Client: A phenylalanine near the target's N-terminus juts from a site otherwise built from aliphatic side chains, acidic residues and exposed backbone. The target is a PRC-barrel domain-containing protein from Bacilli.

Its sequence is: MRFSDIQRKEIIEAGNGRFLGFVLDAVLSEETGLIEAFVVSEPKRFFQFSQSDNDTMKIRIEDILVVGKDVILVKAR

The starting design, a 74-residue minibinder with three helices, is: MSAAEQFADHIQKFAIPGGSASDEKRAVLAQMFTDYMVRLNEIRANNSDPKEAYRMRLELKKRLLDMALDVLEQ

In silico complex, binder last:
């Protein structure tokens, strides 16, 4: 499995099935070696002017419930 | 515990589907992180162009994660 394979999976919020986006990057701590979070890109909805940082969200690794073949399921709350 | 050892333990949790890493896999993963840090520091030391340095570090991170995930599937 490649990291690009992870980037192709849909990030789905548990409980409500909401599609959150795709993985752009991983936050890897140089100090601890821990993967702290995935940076997830939201799909575009309406064009609403926002900063590029506002177009992404961070999903902490402890909030990942399942890494499936096509889907990564994450904690709803 | 070293950052390399923490990386080895942590990445196993991420790649979970029934994976428990052997001592050999843990050692390989820890070495991969150590090599990654060496290369990361080399890129920083040669940082003539911030955009290229960023791209190189990102590519290096992706390579580390790809190799680590491949080890966990053995």
């Amino acid at each position: 499995m490649r990291f690009s394979d992870i980037q192709r999976k849909e990030i789905i919020e548990a409980g409500n099935g909401r599609f959150l986006g795709f993985v752009l990057d991983a936050v890897l701590s140089e100090e601890t070696g821990l993967i702290e979070a995935f940076v997830v890109s939201e799909p575009k909805r309406f064009f609403q002017f926002s900063q590029s940082d506002n177009d992404t969200m961070k999903i902490r690794i402890e909030d990942i419930l399942v890494v499936g073949k096509d889907v990564i399921l994450v904690k709803a709350r | 515990m070293s950052a390399a050892e923490q990386f080895a333990d942590h990445i196993q949790k991420f790649a979970i589907p029934g994976g428990s890493a052997s001592d050999e896999k843990r050692a390989v993963l820890a070495q991969m992180f150590t090599d990654y840090m060496v290369r990361l520091n080399e890129i920083r030391a040669n940082n003539s162009d911030p955009k290229e340095a960023y791209r190189m570090r990102l590519e290096l991170k992706k390579r580390l994660l790809d190799m680590a995930l491949d080890v966990l599937e053995q």

Consultant: That residue is target Phe3, which meets the binder's third helix. Every structure and outcome here is computed rather than measured. The baseline is the best design so far, and each variant is made from it.

Client: Take M1Q with L69F. Binder Met1 has no steady contact, while Leu69, in helix 3, touches target Met1, Arg2, Phe3 and Ile6. How does this variant fare?

Consultant: About equally in the predictions, so the baseline stays. Gln1 finds no partner, and Phe69 keeps its contacts except target Met1. Elsewhere, gains such as a salt bridge from binder Asp70 to target Arg2 may offset a hydrogen bond lost by binder Gln6.

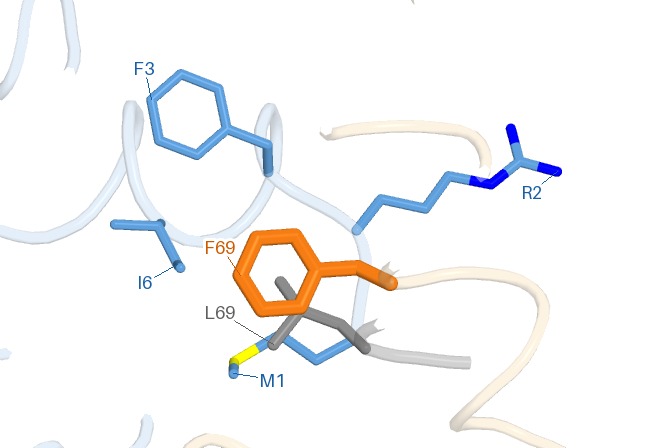
L69F beside target Met1, Arg2, Phe3 and Ile6, with the old side chain gray, the new one orange and target residues blue. Dashes in these pictures mark polar contacts in a single prediction; some don't hold up in repeat predictions, and the text doesn't count them.

Client: Phe33, in helix 2, rests on target Leu28 and Gly33, and Leu65, in helix 3, on target Phe3. If the baseline acquires F33M and L65V, which way does binding move?

Consultant: Downward, the predictions suggest, and no reliable pose emerges. Losing a ring and shortening a leucine may loosen the hydrophobic packing, though either edit could be responsible.

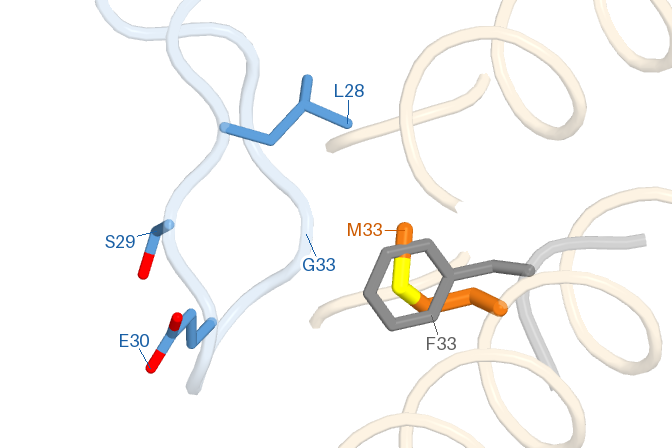
F33M near target Leu28, Glu30 and Gly33.

Client: His10, in helix 1, touches target Leu34 and Ile35 and hydrogen-bonds to the latter's backbone. Glu73, in helix 3, touches target Met1 and bonds to its backbone. Will H10S with E73D bind worse?

Consultant: No, it is predicted to bind better and becomes the baseline. Both shorter residues keep their backbone bonds with less packing. Binder Ile11 now reaches target Ile35, and binder Asp66 forms a salt bridge with target Arg2. Smaller side chains may let the helices settle closer.

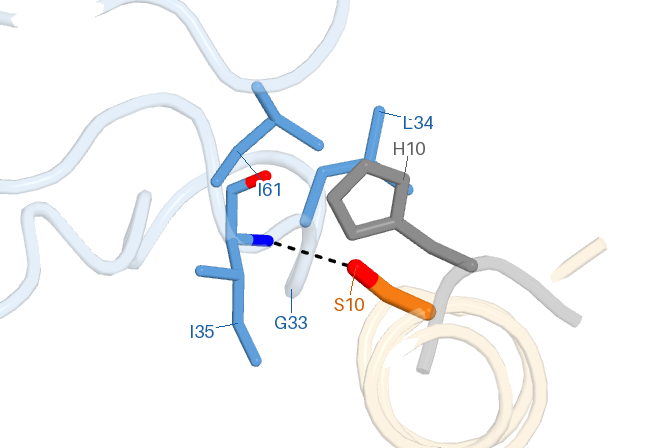
H10S beside target Leu34 and Ile35.

Client: Asp66, in helix 3, also leans on target Arg2 and bonds to target Phe3's backbone, while Asp73 bonds to target Met1. How does D66N with D73E compare?

Consultant: Its predicted binding is worse. The backbone bonds survive, but neutral Asn66 loses both packing and pairing with target Arg2. The missing charge is a plausible cause, although restoring Glu73 may contribute.

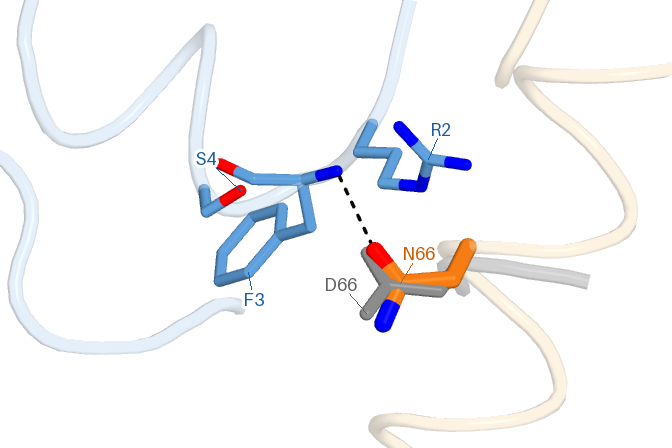
D66N beside target Arg2, Phe3 and Ser4.

Client: Arg44, in helix 2, forms a salt bridge with target Glu30, while Lys62 and Leu65 touch target Phe3 from helix 3. Where would R44K, K62M and L65I take binding?

Consultant: Downward, as modelled. Lys44 keeps the bridge, and Met62 and Ile65 still meet target Phe3. Packing shifts a little elsewhere, but the contacts do not clearly explain the decline.

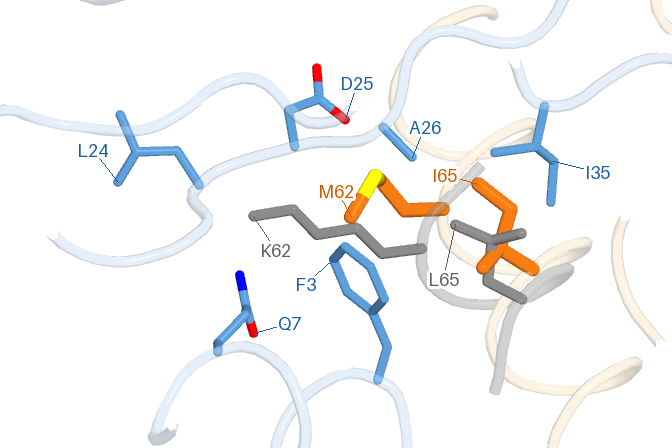
K62M and L65I near target Phe3, Asp25 and Ala26.

Client: In helix 1, Ala3 touches target Thr32, and Phe14 covers target Ile35, Phe38 and Ile61. Is A3V with F14M going to bind worse?

Consultant: No, about equally by prediction, so neither edit is kept. Val3 adds target Glu31, and Met14 covers the same hydrophobic patch, which suggests that a ring is optional there.

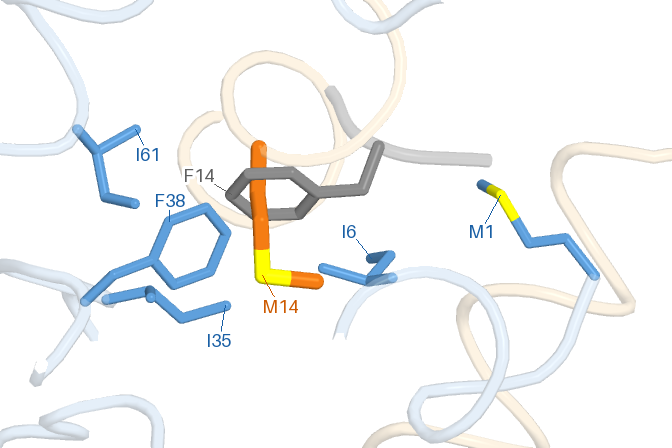
F14M facing target Ile35, Phe38 and Ile61.

Client: Lys61, in helix 3, pairs with target Asp25 and bonds to target Ala26's backbone, and Arg44 pairs with target Glu30. How does R44H with K61Y fare?

Consultant: Far worse in the predictions, with no dependable pose. Tyrosine is neutral and histidine mostly so, so the variant probably gives up its charge pairing with these acidic residues.

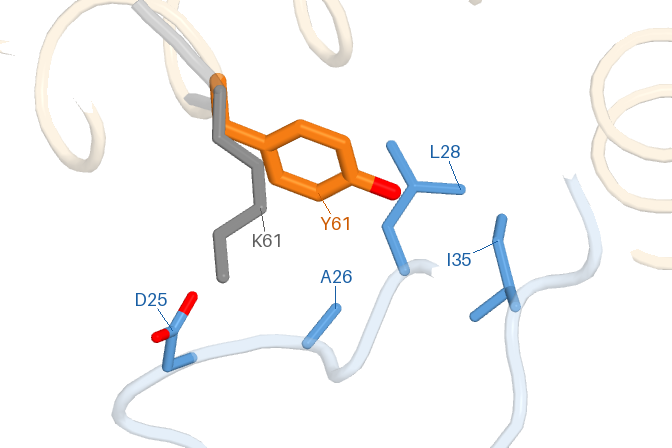
K61Y overlaid on the earlier design's pose, near target Asp25, Ala26 and Leu28.

Client: Suppose the baseline acquires R44Y and L64Q, replacing target Glu30's partner and a helix 3 leucine that only grazes target Leu28. Which way does binding go?

Consultant: Sharply downward, by prediction, and the binder cannot be placed with confidence. Tyrosine cannot supply the salt bridge, and a polar Gln64 might also disturb the binder's own packing.

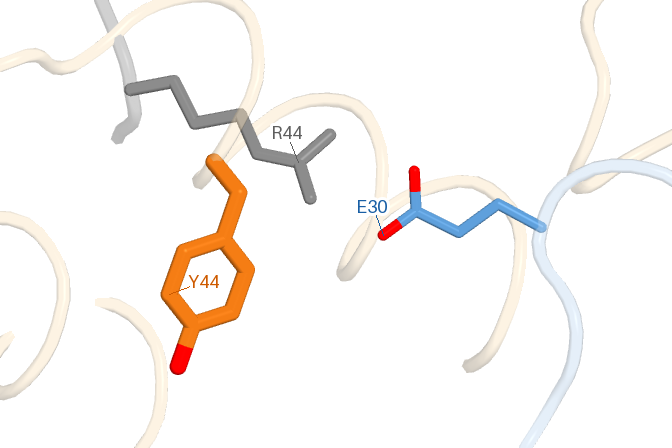
R44Y overlaid on the earlier design's pose, near target Glu30.

Client: Gln6, in helix 1, touches target Thr32 and bonds to its backbone, and Lys62 lies against target Phe3. Will Q6N with K62F bind worse?

Consultant: No, computed binding improves, and both edits carry forward. Asn6 keeps the bond and now lies against target Gly33 and Leu34. Phe62 touches target Phe3 and Asp25. Ring-against-ring packing and a snugger fit to the loop could each help, but their shares cannot be separated.

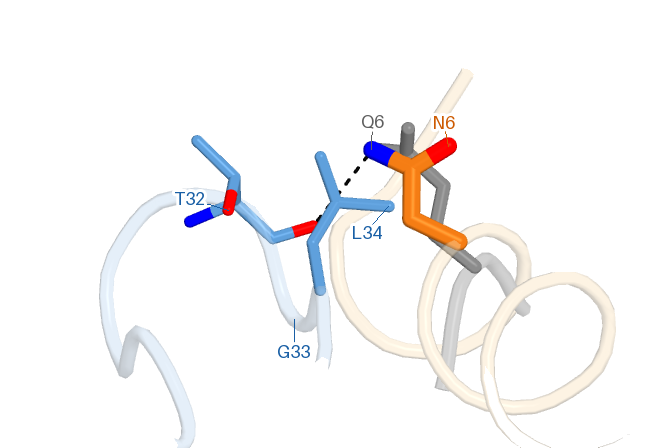
Q6N beside target Thr32, Gly33 and Leu34.

Client: Phe7, in helix 1, meets target Leu28 and Gly33, bonding backbone to backbone with the glycine. Ala3 touches target Thr32, and Lys61 engages target Asp25, Ala26 and Leu28. How do A3V, F7Y and K61F fare together?

Consultant: Far worse, as computed, without a trustworthy pose. Since A3V appears in a tolerated variant, the likelier causes are the lost lysine charge or a tyrosine hydroxyl crowding the target's loop.

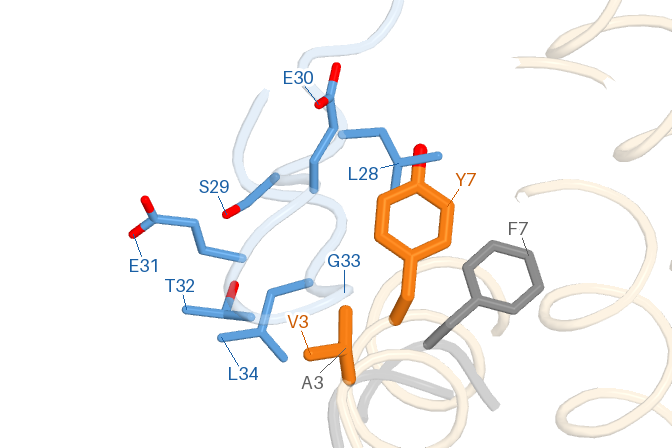
F7Y and A3V overlaid on the earlier design's pose, near target Leu28, Thr32 and Gly33.

Client: Phe14 covers target Ile35, Phe38 and Ile61, while Ala15 in helix 1 and Asp70 in helix 3 only brush target Met1. Where would F14I, A15R and D70E move binding?

Consultant: Upward, the predictions say, making this the baseline. Ile14 holds the same patch, Arg15 lies against target Met1, and Glu70 packs and forms a salt bridge with target Arg2. Binder Asp66 also gains a bond to target Ser4's backbone. Longer reach toward the target's N-terminus may explain the gain, though no edit is isolated.

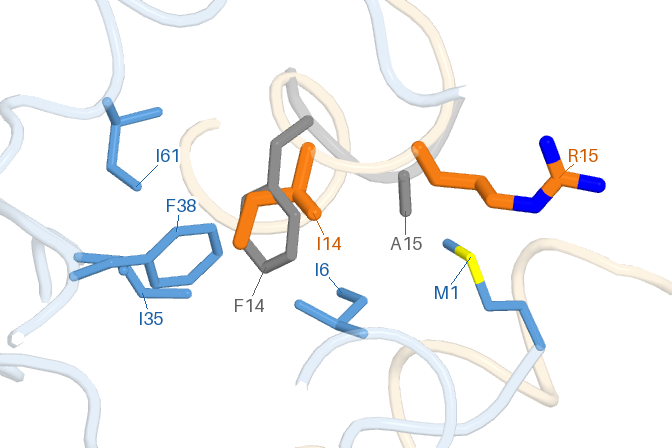
F14I and A15R near target Met1, Ile35, Phe38 and Ile61.

Client: Arg26, in helix 2, has no lasting contact with the target. Is R26F going to bind worse?

Consultant: No, about equally as modelled, and the baseline stands. Phe26 finds no steady partner either, so the position probably lies outside the interface.

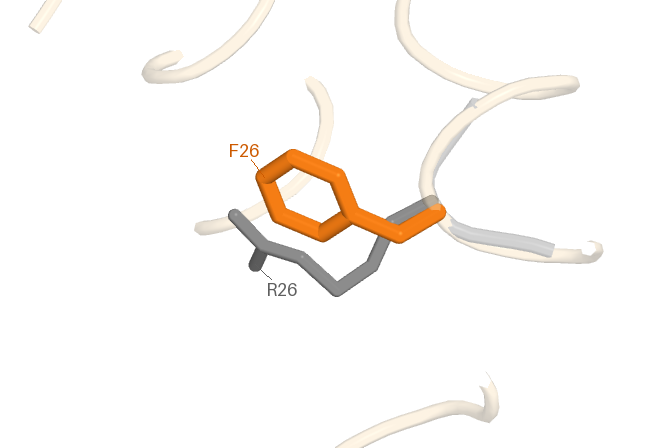
R26F, with no target residue close enough to draw.

Client: Asp66 packs and pairs with target Arg2 and bonds to the backbone of target Phe3 and Ser4. How does D66E alone compare?

Consultant: It is predicted to fare worse. Glu66 keeps the backbone bonds and adds one to target Ser4's side chain, but the salt bridge goes, and binder Leu69 loses target Met1. With the charge unchanged, the extra length probably fits this spot less well.

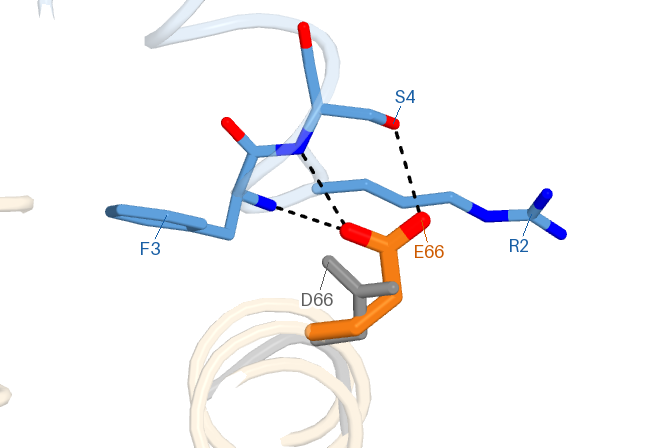
D66E beside target Arg2, Phe3 and Ser4.

Client: Ser10 touches target Leu34 and Ile35 and bonds to the latter's backbone, and Arg44 pairs with target Glu30. With S10E and R44E, which way would binding move?

Consultant: Steeply downward in the predictions, leaving no credible pose. Glu44 would face a like charge, and Glu10 would push a larger, charged group against hydrophobic residues. Either could be costly.

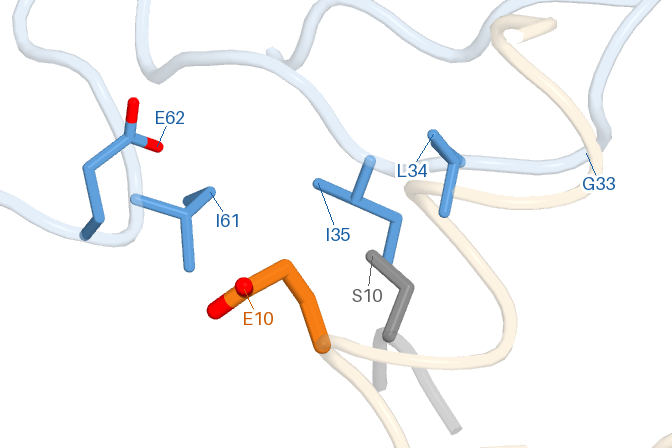
S10E overlaid on the earlier design's pose, near target Leu34, Ile35 and Glu62.

Client: Tyr36, in helix 2, rests on target Leu28, and Glu70 packs and pairs with target Arg2. Will Y36F with E70G bind worse?

Consultant: Yes, worse by prediction. Phe36 retains its contact, while Gly70 makes a backbone bond with target Met1 but lets go of target Arg2, as does binder Leu69. That loss, or glycine's weak support for a helix, seems likelier to matter than the missing hydroxyl.

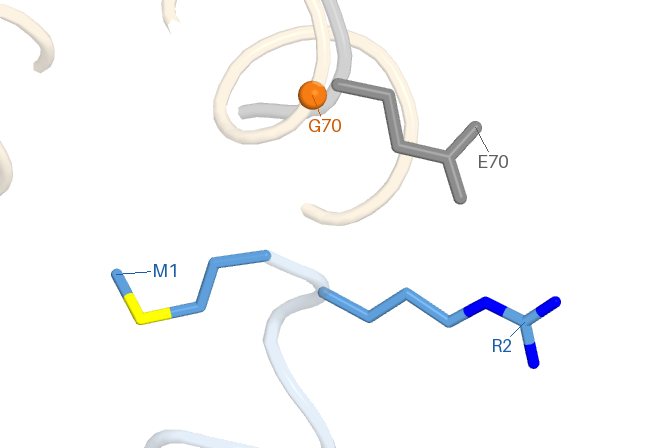
E70G beside target Met1 and Arg2.

Client: Ala3 touches target Thr32, Lys61 holds target Asp25 and Ala26, and Phe62 meets target Phe3 and Asp25. How does the variant with A3I, K61I and F62V fare?

Consultant: Far worse, as modelled, and its placement is uncertain. Isoleucine cannot reproduce lysine's polar bonds, and valine offers target Phe3 less surface. Each variant replacing Lys61 does badly, which implicates that residue, although other edits always accompany it.

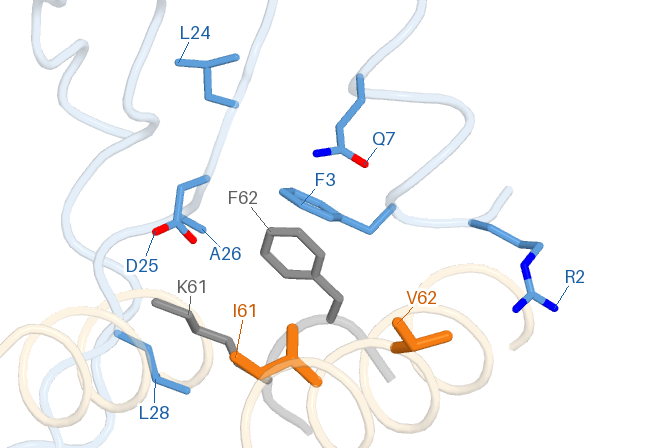
K61I and F62V overlaid on the earlier design's pose, near target Phe3, Asp25 and Ala26.

Client: In helix 3, Leu58 hardly reaches target Asp25, and Leu65 sits against target Phe3. Where would L58Q with L65A send binding?

Consultant: Far downward, by computation, with no convincing pose. Alanine probably leaves a gap beside target Phe3. The declines in variants carrying Val65 or Ile65 also fit a preference for leucine's shape, but none isolates it.

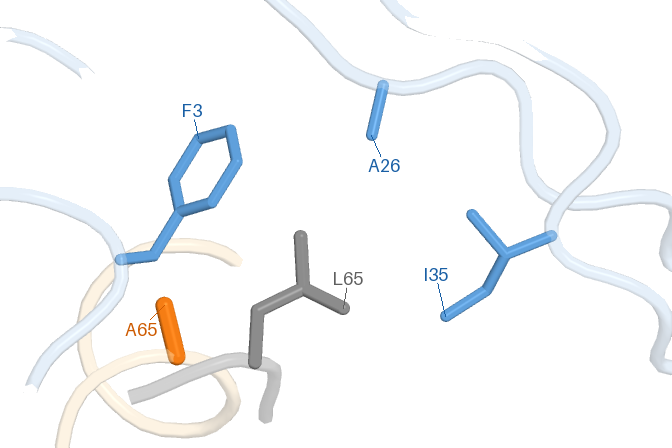
L65A overlaid on the earlier design's pose, near target Phe3, Ala26 and Ile35.

Client: Arg15 lies on target Met1, and Leu40, in helix 2, on target Glu30. Is R15L with L40Q going to bind worse?

Consultant: Yes, weaker binding is predicted. Leu15 still touches target Met1, but Gln40 scarcely reaches target Glu30, and binder Leu69 and Glu70 lose some packing at the target's N-terminus. Loosening in either region could account for it.

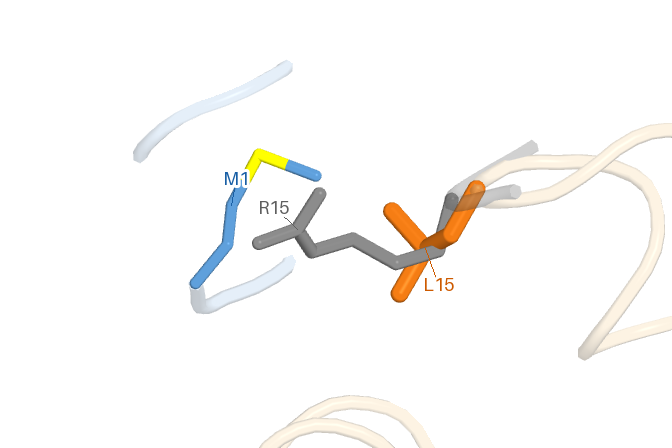
R15L beside target Met1.

Client: Leu69 now touches target Met1, Arg2 and Phe3. How does L69F fare by itself?

Consultant: Better in the predictions, and it is kept. Phe69 trades target Met1 for Ile6 and Ile35, while binder Asp66 gains a bond to target Ser4 and binder Glu70 a backbone bond to target Met1. The ring probably fills the hydrophobic space more fully. Paired with M1Q in the starting design, it misses target Ile35 and brings no gain, so its value seems to depend on its surroundings.

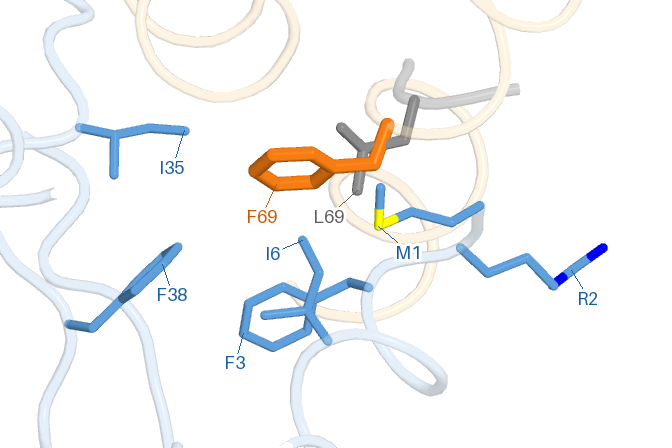
L69F among target Arg2, Phe3, Ile6 and Ile35.

Client: Which design is best overall?

Consultant: That one, which is predicted to bind far better than the start. It carries Q6N, H10S, F14I, A15R, K62F, L69F, D70E and E73D.

Its sequence is: MSAAENFADSIQKIRIPGGSASDEKRAVLAQMFTDYMVRLNEIRANNSDPKEAYRMRLELKFRLLDMAFEVLDQ

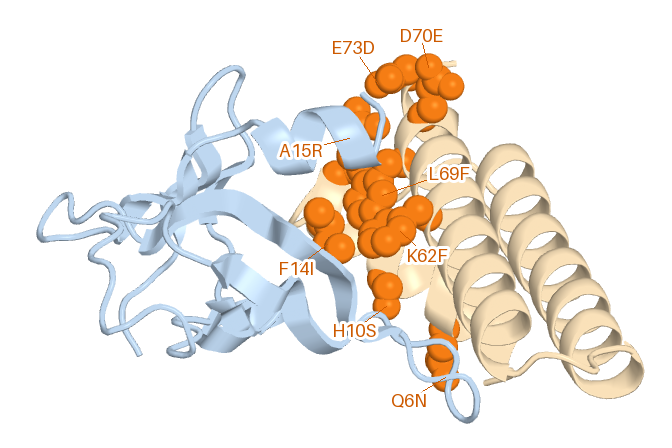
The final complex, with the target pale blue, the binder pale orange and side chains that differ from the start as orange spheres.

Client: What does this target want from a binder?

Consultant: The predictions favor enclosing target Phe3 with large hydrophobic residues: binder Phe62, Leu65 and Phe69. Binder Phe7, Phe33 and Tyr36 cover target Leu28, and position 14 suits a hydrophobic side chain, aromatic or not, against target Ile35, Phe38 and Ile61.

Around that packing, they favor complementary charges, with binder Lys61 at target Asp25, binder Arg44 at target Glu30 and binder Glu70 at target Arg2. Binder Leu40 and Arg15 add packing on target Glu30 and Met1, respectively. Where the target exposes backbone, short polar residues do well: Asn6, Ser10, Asp66 and Asp73 on the binder.

They disfavor removing the positive charge at binder positions 44 or 61, replacing Leu65, lengthening or neutralizing Asp66, and placing glutamate at 10 or glycine at 70. Most of these preferences are inferred from combined edits; those for Asp66 over glutamate and Phe69 over leucine rest on single edits.